# Reading a minibinder's interface, swap by swap

The starting design is a 69-residue minibinder whose strands and loops lie against a helix and neighboring loops of its target, a nucleotidyltransferase domain-containing protein from candidate phyla bacteria.

Target: MPSYKEIRERLTPLFDRRGEVIAAYLFGSAAGGHLHTESDVDIALLVDQEGYEKLDRAEPYGYKAGMIAELVRTLETDKVDLVLLHQAPPLLANEVISKGKLLFSRDEKARHEFEVSAKLRYLDTKPLREIKRRYLYERTKRGEFSKVKGAW

Starting design: MRVRIKIVEKPYRYSLYYHRERGRRPLKVGDEFTVDRIEDYGKHYMMYSKEEGAIIPWVPKRWVEIIEQ

Predicted complex (target, then binder):
């Protein structure tokens, strides 16, 4: 199975010539360094929405299948999975940005804006009770609850 | 060109893609496709079928029988 460095080196020219690709990540077992012969290479893409829609309409097979074919050809394996980050559930998107490894970036500003948005969506899916408990703990640690009327 | 899958040795996750409606499934022995483009990578083919709305990526040549030119 190819390493993170080898995957990045092989895929960079592909992503560079694909103008709709804003950023790409390696995630899953391959990103964690726990590669096995049966493991997939899990790729996540952040794509320009307008570019995605044009290509998806123009290709008989759709965007995702076409890009999987390009990935398979480039990596010389059919053990590839592809996630489009604009379509990913919040939990999956957060896993990619927090535990994945960056393979390619065309626009760092857009990538960072996406990552902030994905993190916020992920936090919105957690129970409110958990968020409030964490916040209260941090304030108590700083001594902000030393006065009754200033507590809240 | 028509091709037939005569051998399947292991389940493949991306053996066949369909546009939006069917998703993907493993190849099965006996599958037949009208292929409009084929690329030869030594031991593997990349096969494209506009009629089927499918790409059959990285299939071993020995699995494939050409049944009609």

Binder Met46, Ile55, Pro57 and Trp58 cover a largely nonpolar patch that includes target Tyr61, Ala65, Ala69 and Val72. Around it, binder Arg20, Arg24 and Glu39 form salt bridges with target Asp56, Asp81 and Arg73, respectively.

All structures and binding effects here come from prediction, not measurement. Each design is built from, and compared with, the best so far, called the reference.

## 1. G53R

Problem: Binder Gly53, in strand 6, grazes target Pro60 and Tyr61. Would G53R disrupt binding?

Solution: No, predicted binding improves greatly, and this becomes the reference. Arg53 rests against target Pro60, while binder Arg20 gains a hydrogen bond to that proline's backbone and contacts with target Tyr61 and Gly62. A closer fit around this loop probably helps.

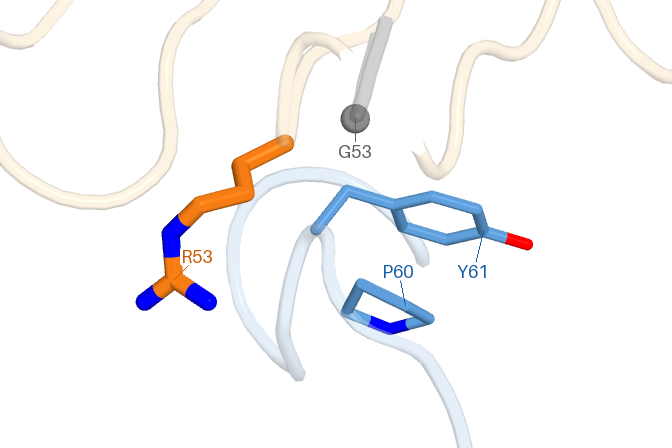
G53R is shown with the old residue gray, the new orange, and target Pro60 and Tyr61 blue. Here and below, any dashes link polar atoms that lie close in one sampled model; the text counts only contacts that most of the models share.

## 2. Y14P

Problem: Binder loop residue Tyr14 lies against target Asp40, Asp78 and Lys79. What does Y14P do to target engagement?

Solution: Little change is predicted, and the reference stays. Proline only brushes target Asp78, suggesting that the ring's contacts are dispensable.

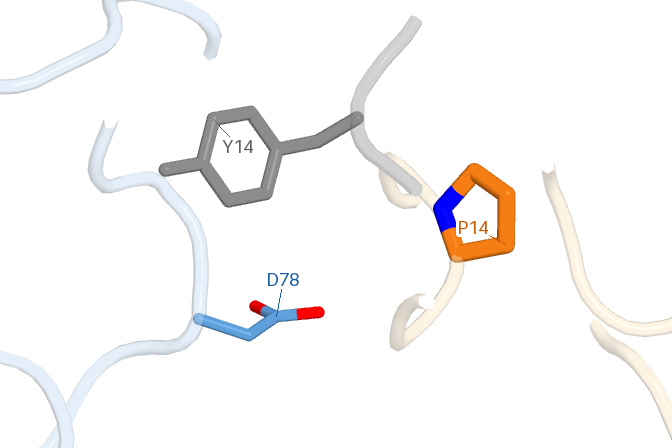
Y14P is shown with target Asp78.

## 3. Y41H

Problem: From a loop, binder Tyr41 touches and hydrogen-bonds to target Arg73. Would the Y41H design outcompete the reference?

Solution: Yes, it is predicted to, and the swap is kept. Histidine still leans on Arg73, without the hydrogen bond. The smaller ring may fit more comfortably, though the contacts leave the gain unexplained.

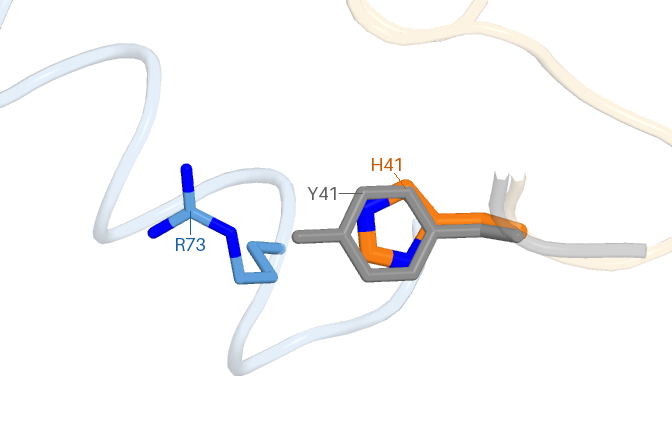
Y41H appears beside target Arg73.

## 4. L16R

Problem: Binder Leu16, in strand 2, sits against target Asp78. Is the L16R design a stronger binder?

Solution: No, it is modelled as far weaker and is dropped. Arg16 finds no lasting contact, the binder shifts, and its Tyr18 leaves target Lys64, Ala65 and Ile68. A long, charged side chain apparently unsettles this face, despite the nearby aspartate.

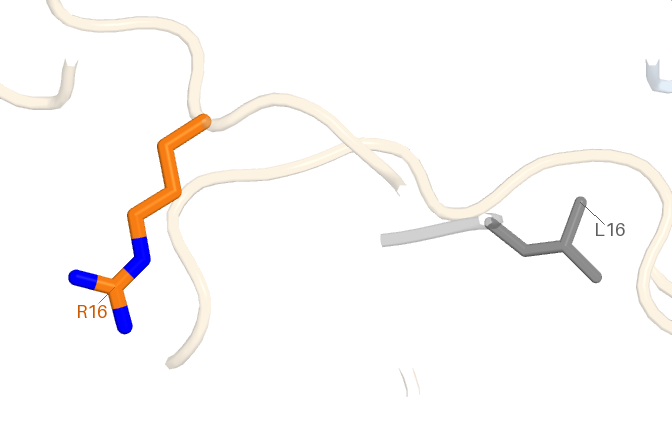
L16R is shown, with no target residue near enough to draw.

## 5. P60M

Problem: The binder's own Pro60, in a loop, has no consistent target contact. Does P60M give the target a stronger partner?

Solution: No, the prediction is an equivalent one, so the reference stands. Methionine also stays clear of the target. Changes elsewhere may cancel out: binder Arg13 and Lys50 gain salt bridges to target Glu38 and Glu59, while binder Tyr18 loses target Lys64 and Ala65.

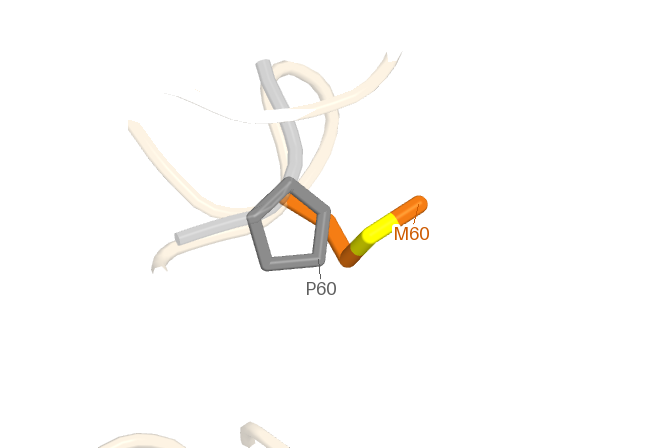
Binder swap P60M is shown, with no target residue in drawing range.

## 6. W58F

Problem: Binder loop residue Trp58 spans target Val72, Glu76, Thr77 and Asp78. Does W58F strengthen the binder's hold?

Solution: No, computed binding gets much weaker, so tryptophan stays. Phenylalanine keeps the other contacts but misses Glu76, and binder Tyr18 loses target Lys64 and Ala65. Tryptophan's broader ring probably covers the end of the target helix better.

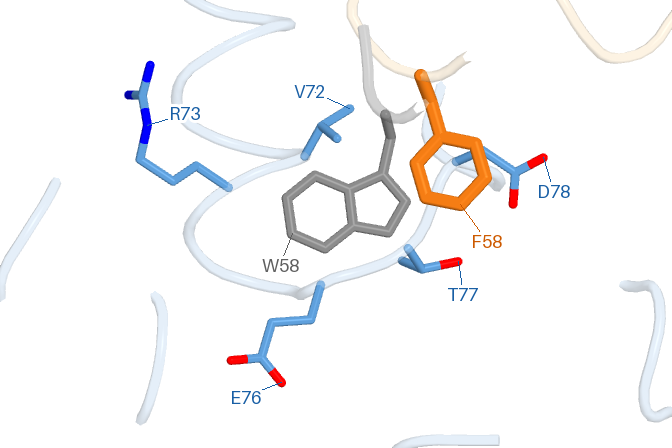
W58F is shown among target Val72, Arg73, Glu76, Thr77 and Asp78.

## 7. A54P

Problem: Binder Ala54, in strand 6, lightly touches target Tyr61. Would A54P disrupt binding?

Solution: Yes, predicted binding suffers badly, and the swap is discarded. Proline still grazes Tyr61, but the binder moves and its Arg20 loses both that tyrosine and the hydrogen bond to target Pro60. Proline, rigid and lacking a backbone NH, likely distorts the strand.

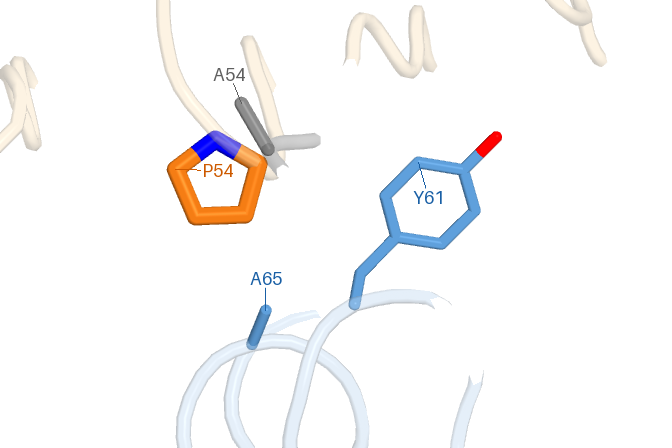
A54P appears with target Tyr61 and Ala65.

## 8. A54L and P60M

Problem: Binder Ala54 skims target Tyr61, while binder Pro60 lies off the interface. What do A54L and P60M together do to engagement?

Solution: Stronger engagement is predicted, and both swaps enter the reference. Leu54 only skims Tyr61 and Met60 has no regular partner, though binder Lys50 gains a salt bridge to target Glu59. Since P60M alone is neutral and also brings that bridge, leucine is the likelier contributor, perhaps by steadying the strand.

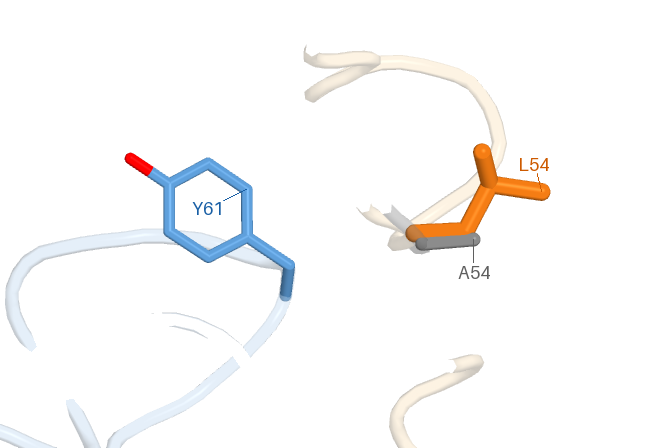
A54L is shown near target Tyr61.

## 9. K50R

Problem: Binder loop residue Lys50 pairs with target Glu59 and rests on target Pro60. Would the K50R design outcompete the reference?

Solution: Plausibly not; they are computed to be evenly matched, and lysine stays. Arginine keeps both interactions, so either long, positive side chain seems to serve.

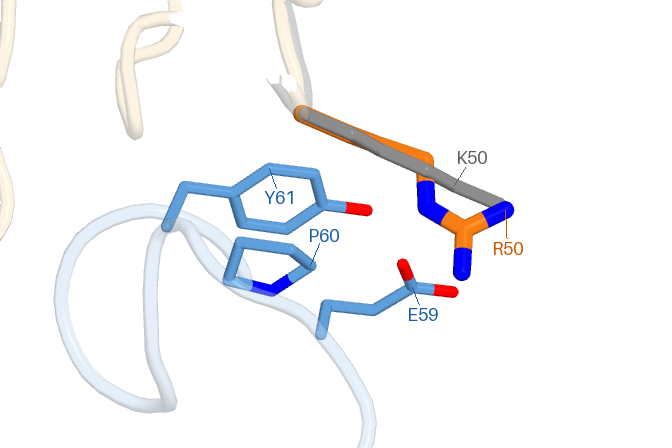
K50R is shown with target Glu59, Pro60 and Tyr61.

## 10. Y18I and R24M

Problem: Binder Tyr18, in strand 2, covers target Ala65 and Ile68, and binder Arg24, in strand 3, pairs with target Asp81. Is the design with Y18I and R24M a stronger binder?

Solution: No, it is predicted to be far weaker and is set aside. No reliable bound arrangement emerges. Losing the ring, the charge or both could be responsible.

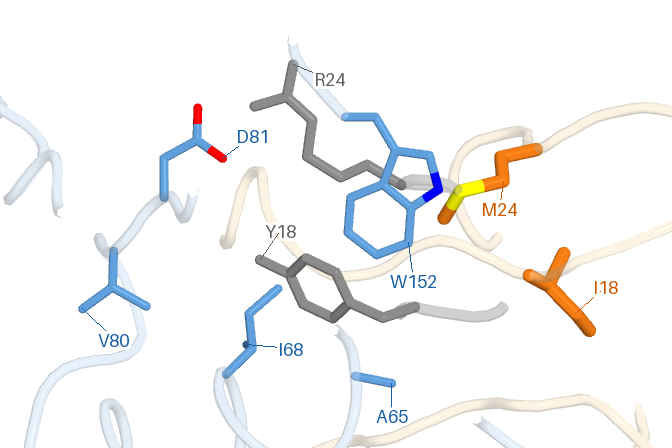
Y18I and R24M appear with target Ala65, Ile68, Val80, Asp81 and Trp152.

## 11. R53V and L54D

Problem: In strand 6, binder Arg53 lies on target Pro60 and binder Leu54 brushes target Tyr61. Do R53V and L54D give the target a stronger partner?

Solution: No, a much weaker one is expected, and neither is kept. The binder's placement becomes uncertain. Valine may be too short to reach the target loop, and aspartate generally suits strands poorly, but their effects cannot be separated.

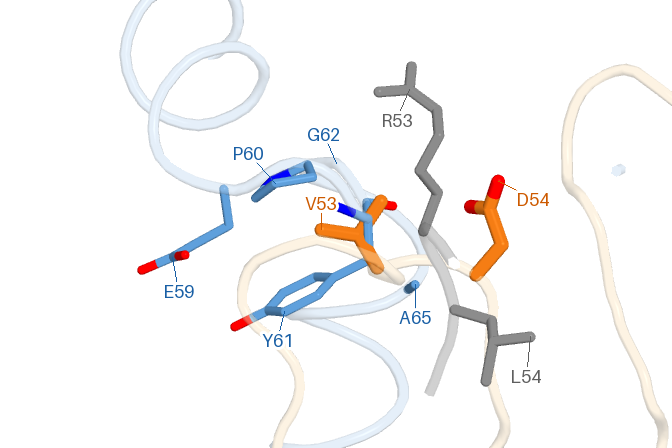
R53V and L54D are shown with target Glu59, Pro60, Tyr61, Gly62 and Ala65.

## 12. Y18L and H19M

Problem: Binder Tyr18 meets target Ala65 and Ile68, while its strand neighbor His19 has no stable target contact. Do Y18L and H19M strengthen the hold?

Solution: No, modelled binding weakens sharply, leaving the reference unchanged. The complex is poorly defined. Both designs lacking Tyr18 fare badly, hinting that its ring matters, although neither changes it alone.

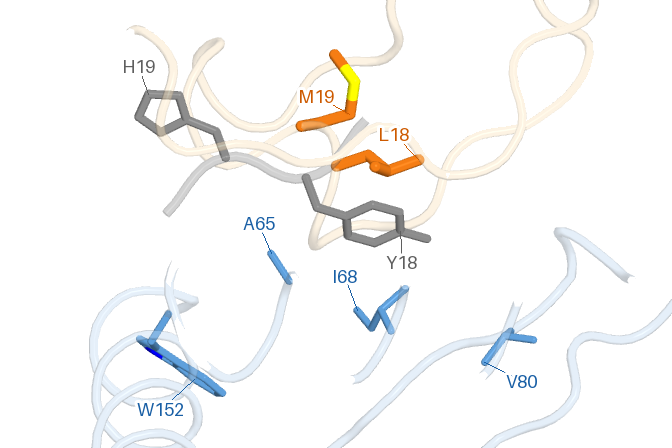
Y18L and H19M appear with target Ala65, Ile68, Val80 and Trp152.

## 13. I55T

Problem: Binder Ile55, in strand 6, nestles against target Tyr61, Ala65 and Ala69. Would I55T disrupt binding?

Solution: Yes, severe disruption is predicted, so isoleucine remains. The binder cannot be placed with confidence. Threonine is similarly branched but smaller and polar, probably a poor match for this hydrophobic patch.

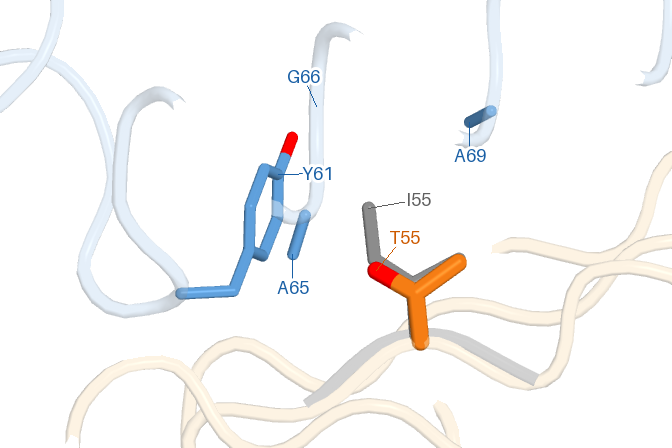
I55T is shown with target Tyr61, Ala65, Gly66 and Ala69.

## 14. Y48M

Problem: Binder Tyr48, in strand 5, contacts target Tyr61 and Ala69 and hydrogen-bonds to target Arg73. What does Y48M mean for engagement?

Solution: Far weaker engagement is expected, and tyrosine is retained. No dependable binding position appears. Flexible methionine presumably cannot replace a flat ring tipped with a hydrogen-bonding hydroxyl.

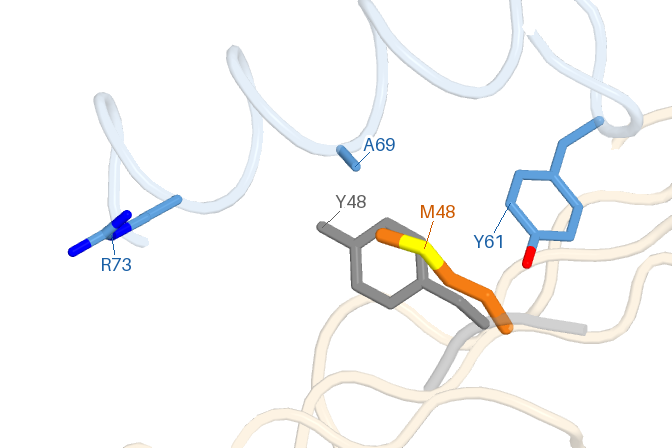
Y48M appears beside target Tyr61, Ala69 and Arg73.

## 15. R37F and H41K

Problem: Binder Arg37, in strand 4, sits near the like-charged target Arg73, which binder His41 touches. Would a design with R37F and H41K outcompete the reference?

Solution: No, it is predicted to lose heavily and is not adopted. How it would dock is unclear. Phenylalanine removes a positive charge near Arg73, but lysine introduces another and may be repelled. Either swap could be at fault.

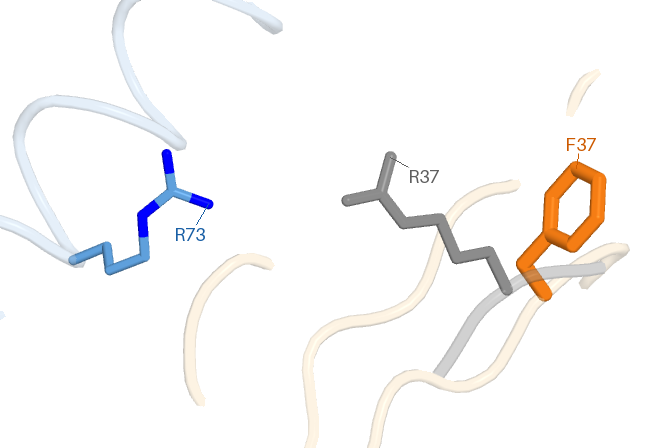
R37F is shown near target Arg73.

## 16. R24I

Problem: Binder Arg24 forms a salt bridge from strand 3 to target Asp81. Is the R24I design a stronger binder?

Solution: No, it is computed to be much weaker, so arginine stays. There is no trustworthy picture of its contacts. Isoleucine cannot pair with aspartate, which suggests the bridge matters and fits the result of design 10.

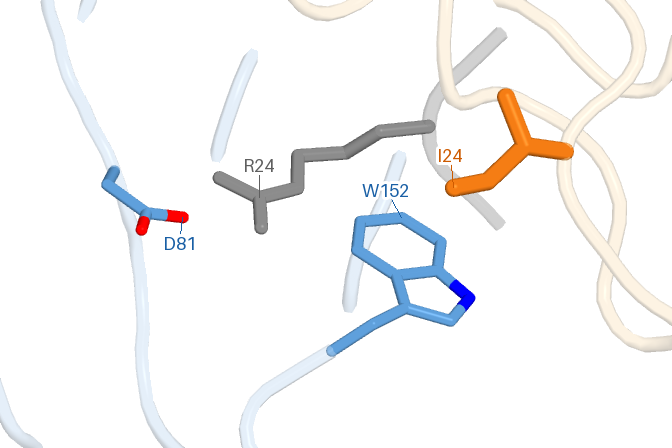
R24I is shown with target Asp81 and Trp152.

## 17. W58K

Problem: Binder Trp58 reaches from its loop across target Val72, Glu76, Thr77 and Asp78. Does W58K give the target a stronger partner?

Solution: No, a weaker one is predicted, and the reference holds. Lysine touches only Asp78 and forms no salt bridge, so coverage seems to count for more than charge here. The contacts do not explain why phenylalanine costs more.

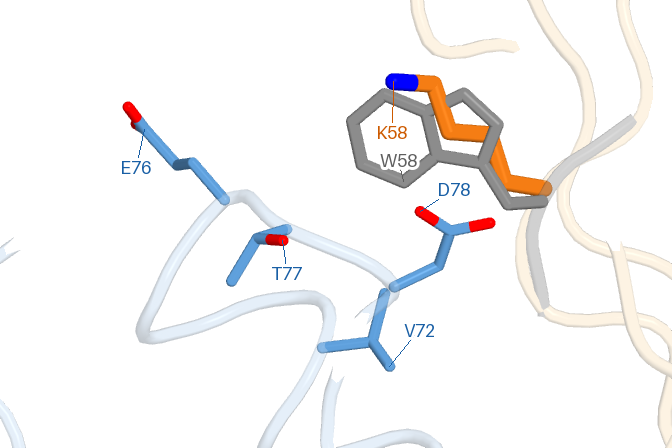
W58K appears among target Val72, Glu76, Thr77 and Asp78.

## 18. R53K

Problem: Binder Arg53, in strand 6, leans on target Pro60. Does R53K strengthen the hold?

Solution: No, predicted binding stays roughly level, and arginine remains. Lysine rests on the same proline, suggesting that their shared length or charge is enough.

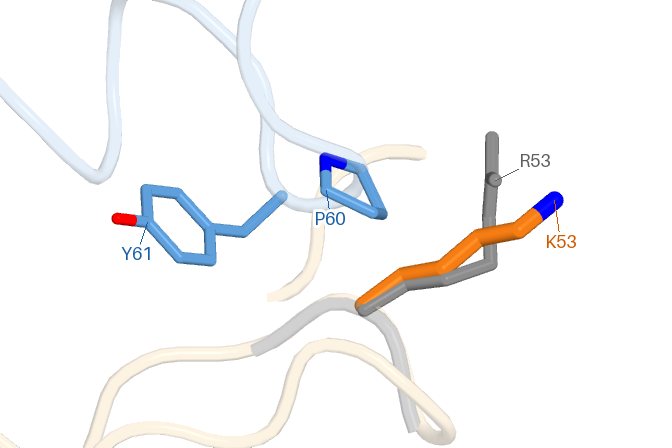
R53K is shown with target Pro60 and Tyr61.

## What this target wants

The best design is design 8, which carries Y41H, G53R, A54L and P60M and is predicted to bind far better than the start.

Final design: MRVRIKIVEKPYRYSLYYHRERGRRPLKVGDEFTVDRIEDHGKHYMMYSKEERLIIPWVMKRWVEIIEQ

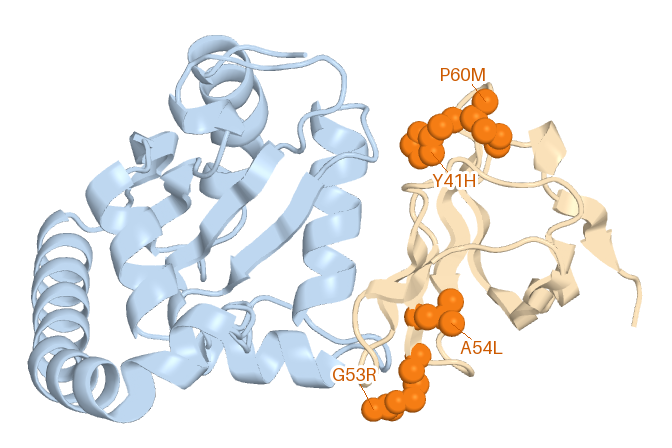
The final complex shows the target in pale blue, the binder in pale orange, and the changed side chains as orange spheres.

The predictions favor broad hydrophobic and aromatic coverage of the target from Tyr61 to Asp78. Binder Ile55, Tyr48 and Trp58 supply it, probably helped by Tyr18. Around that core, they favor binder Arg24 opposite target Asp81, histidine over tyrosine at binder position 41 beside target Arg73, and arginine or lysine at binder position 53 against target Pro60. Binder Leu54 is also favored, at least alongside Met60.

Binder positions 14, 50 and 60 tolerate the swaps tried. The predictions argue against proline at binder position 54, arginine at 16, removing the charge at 24, and smaller side chains at 48, 55 or 58.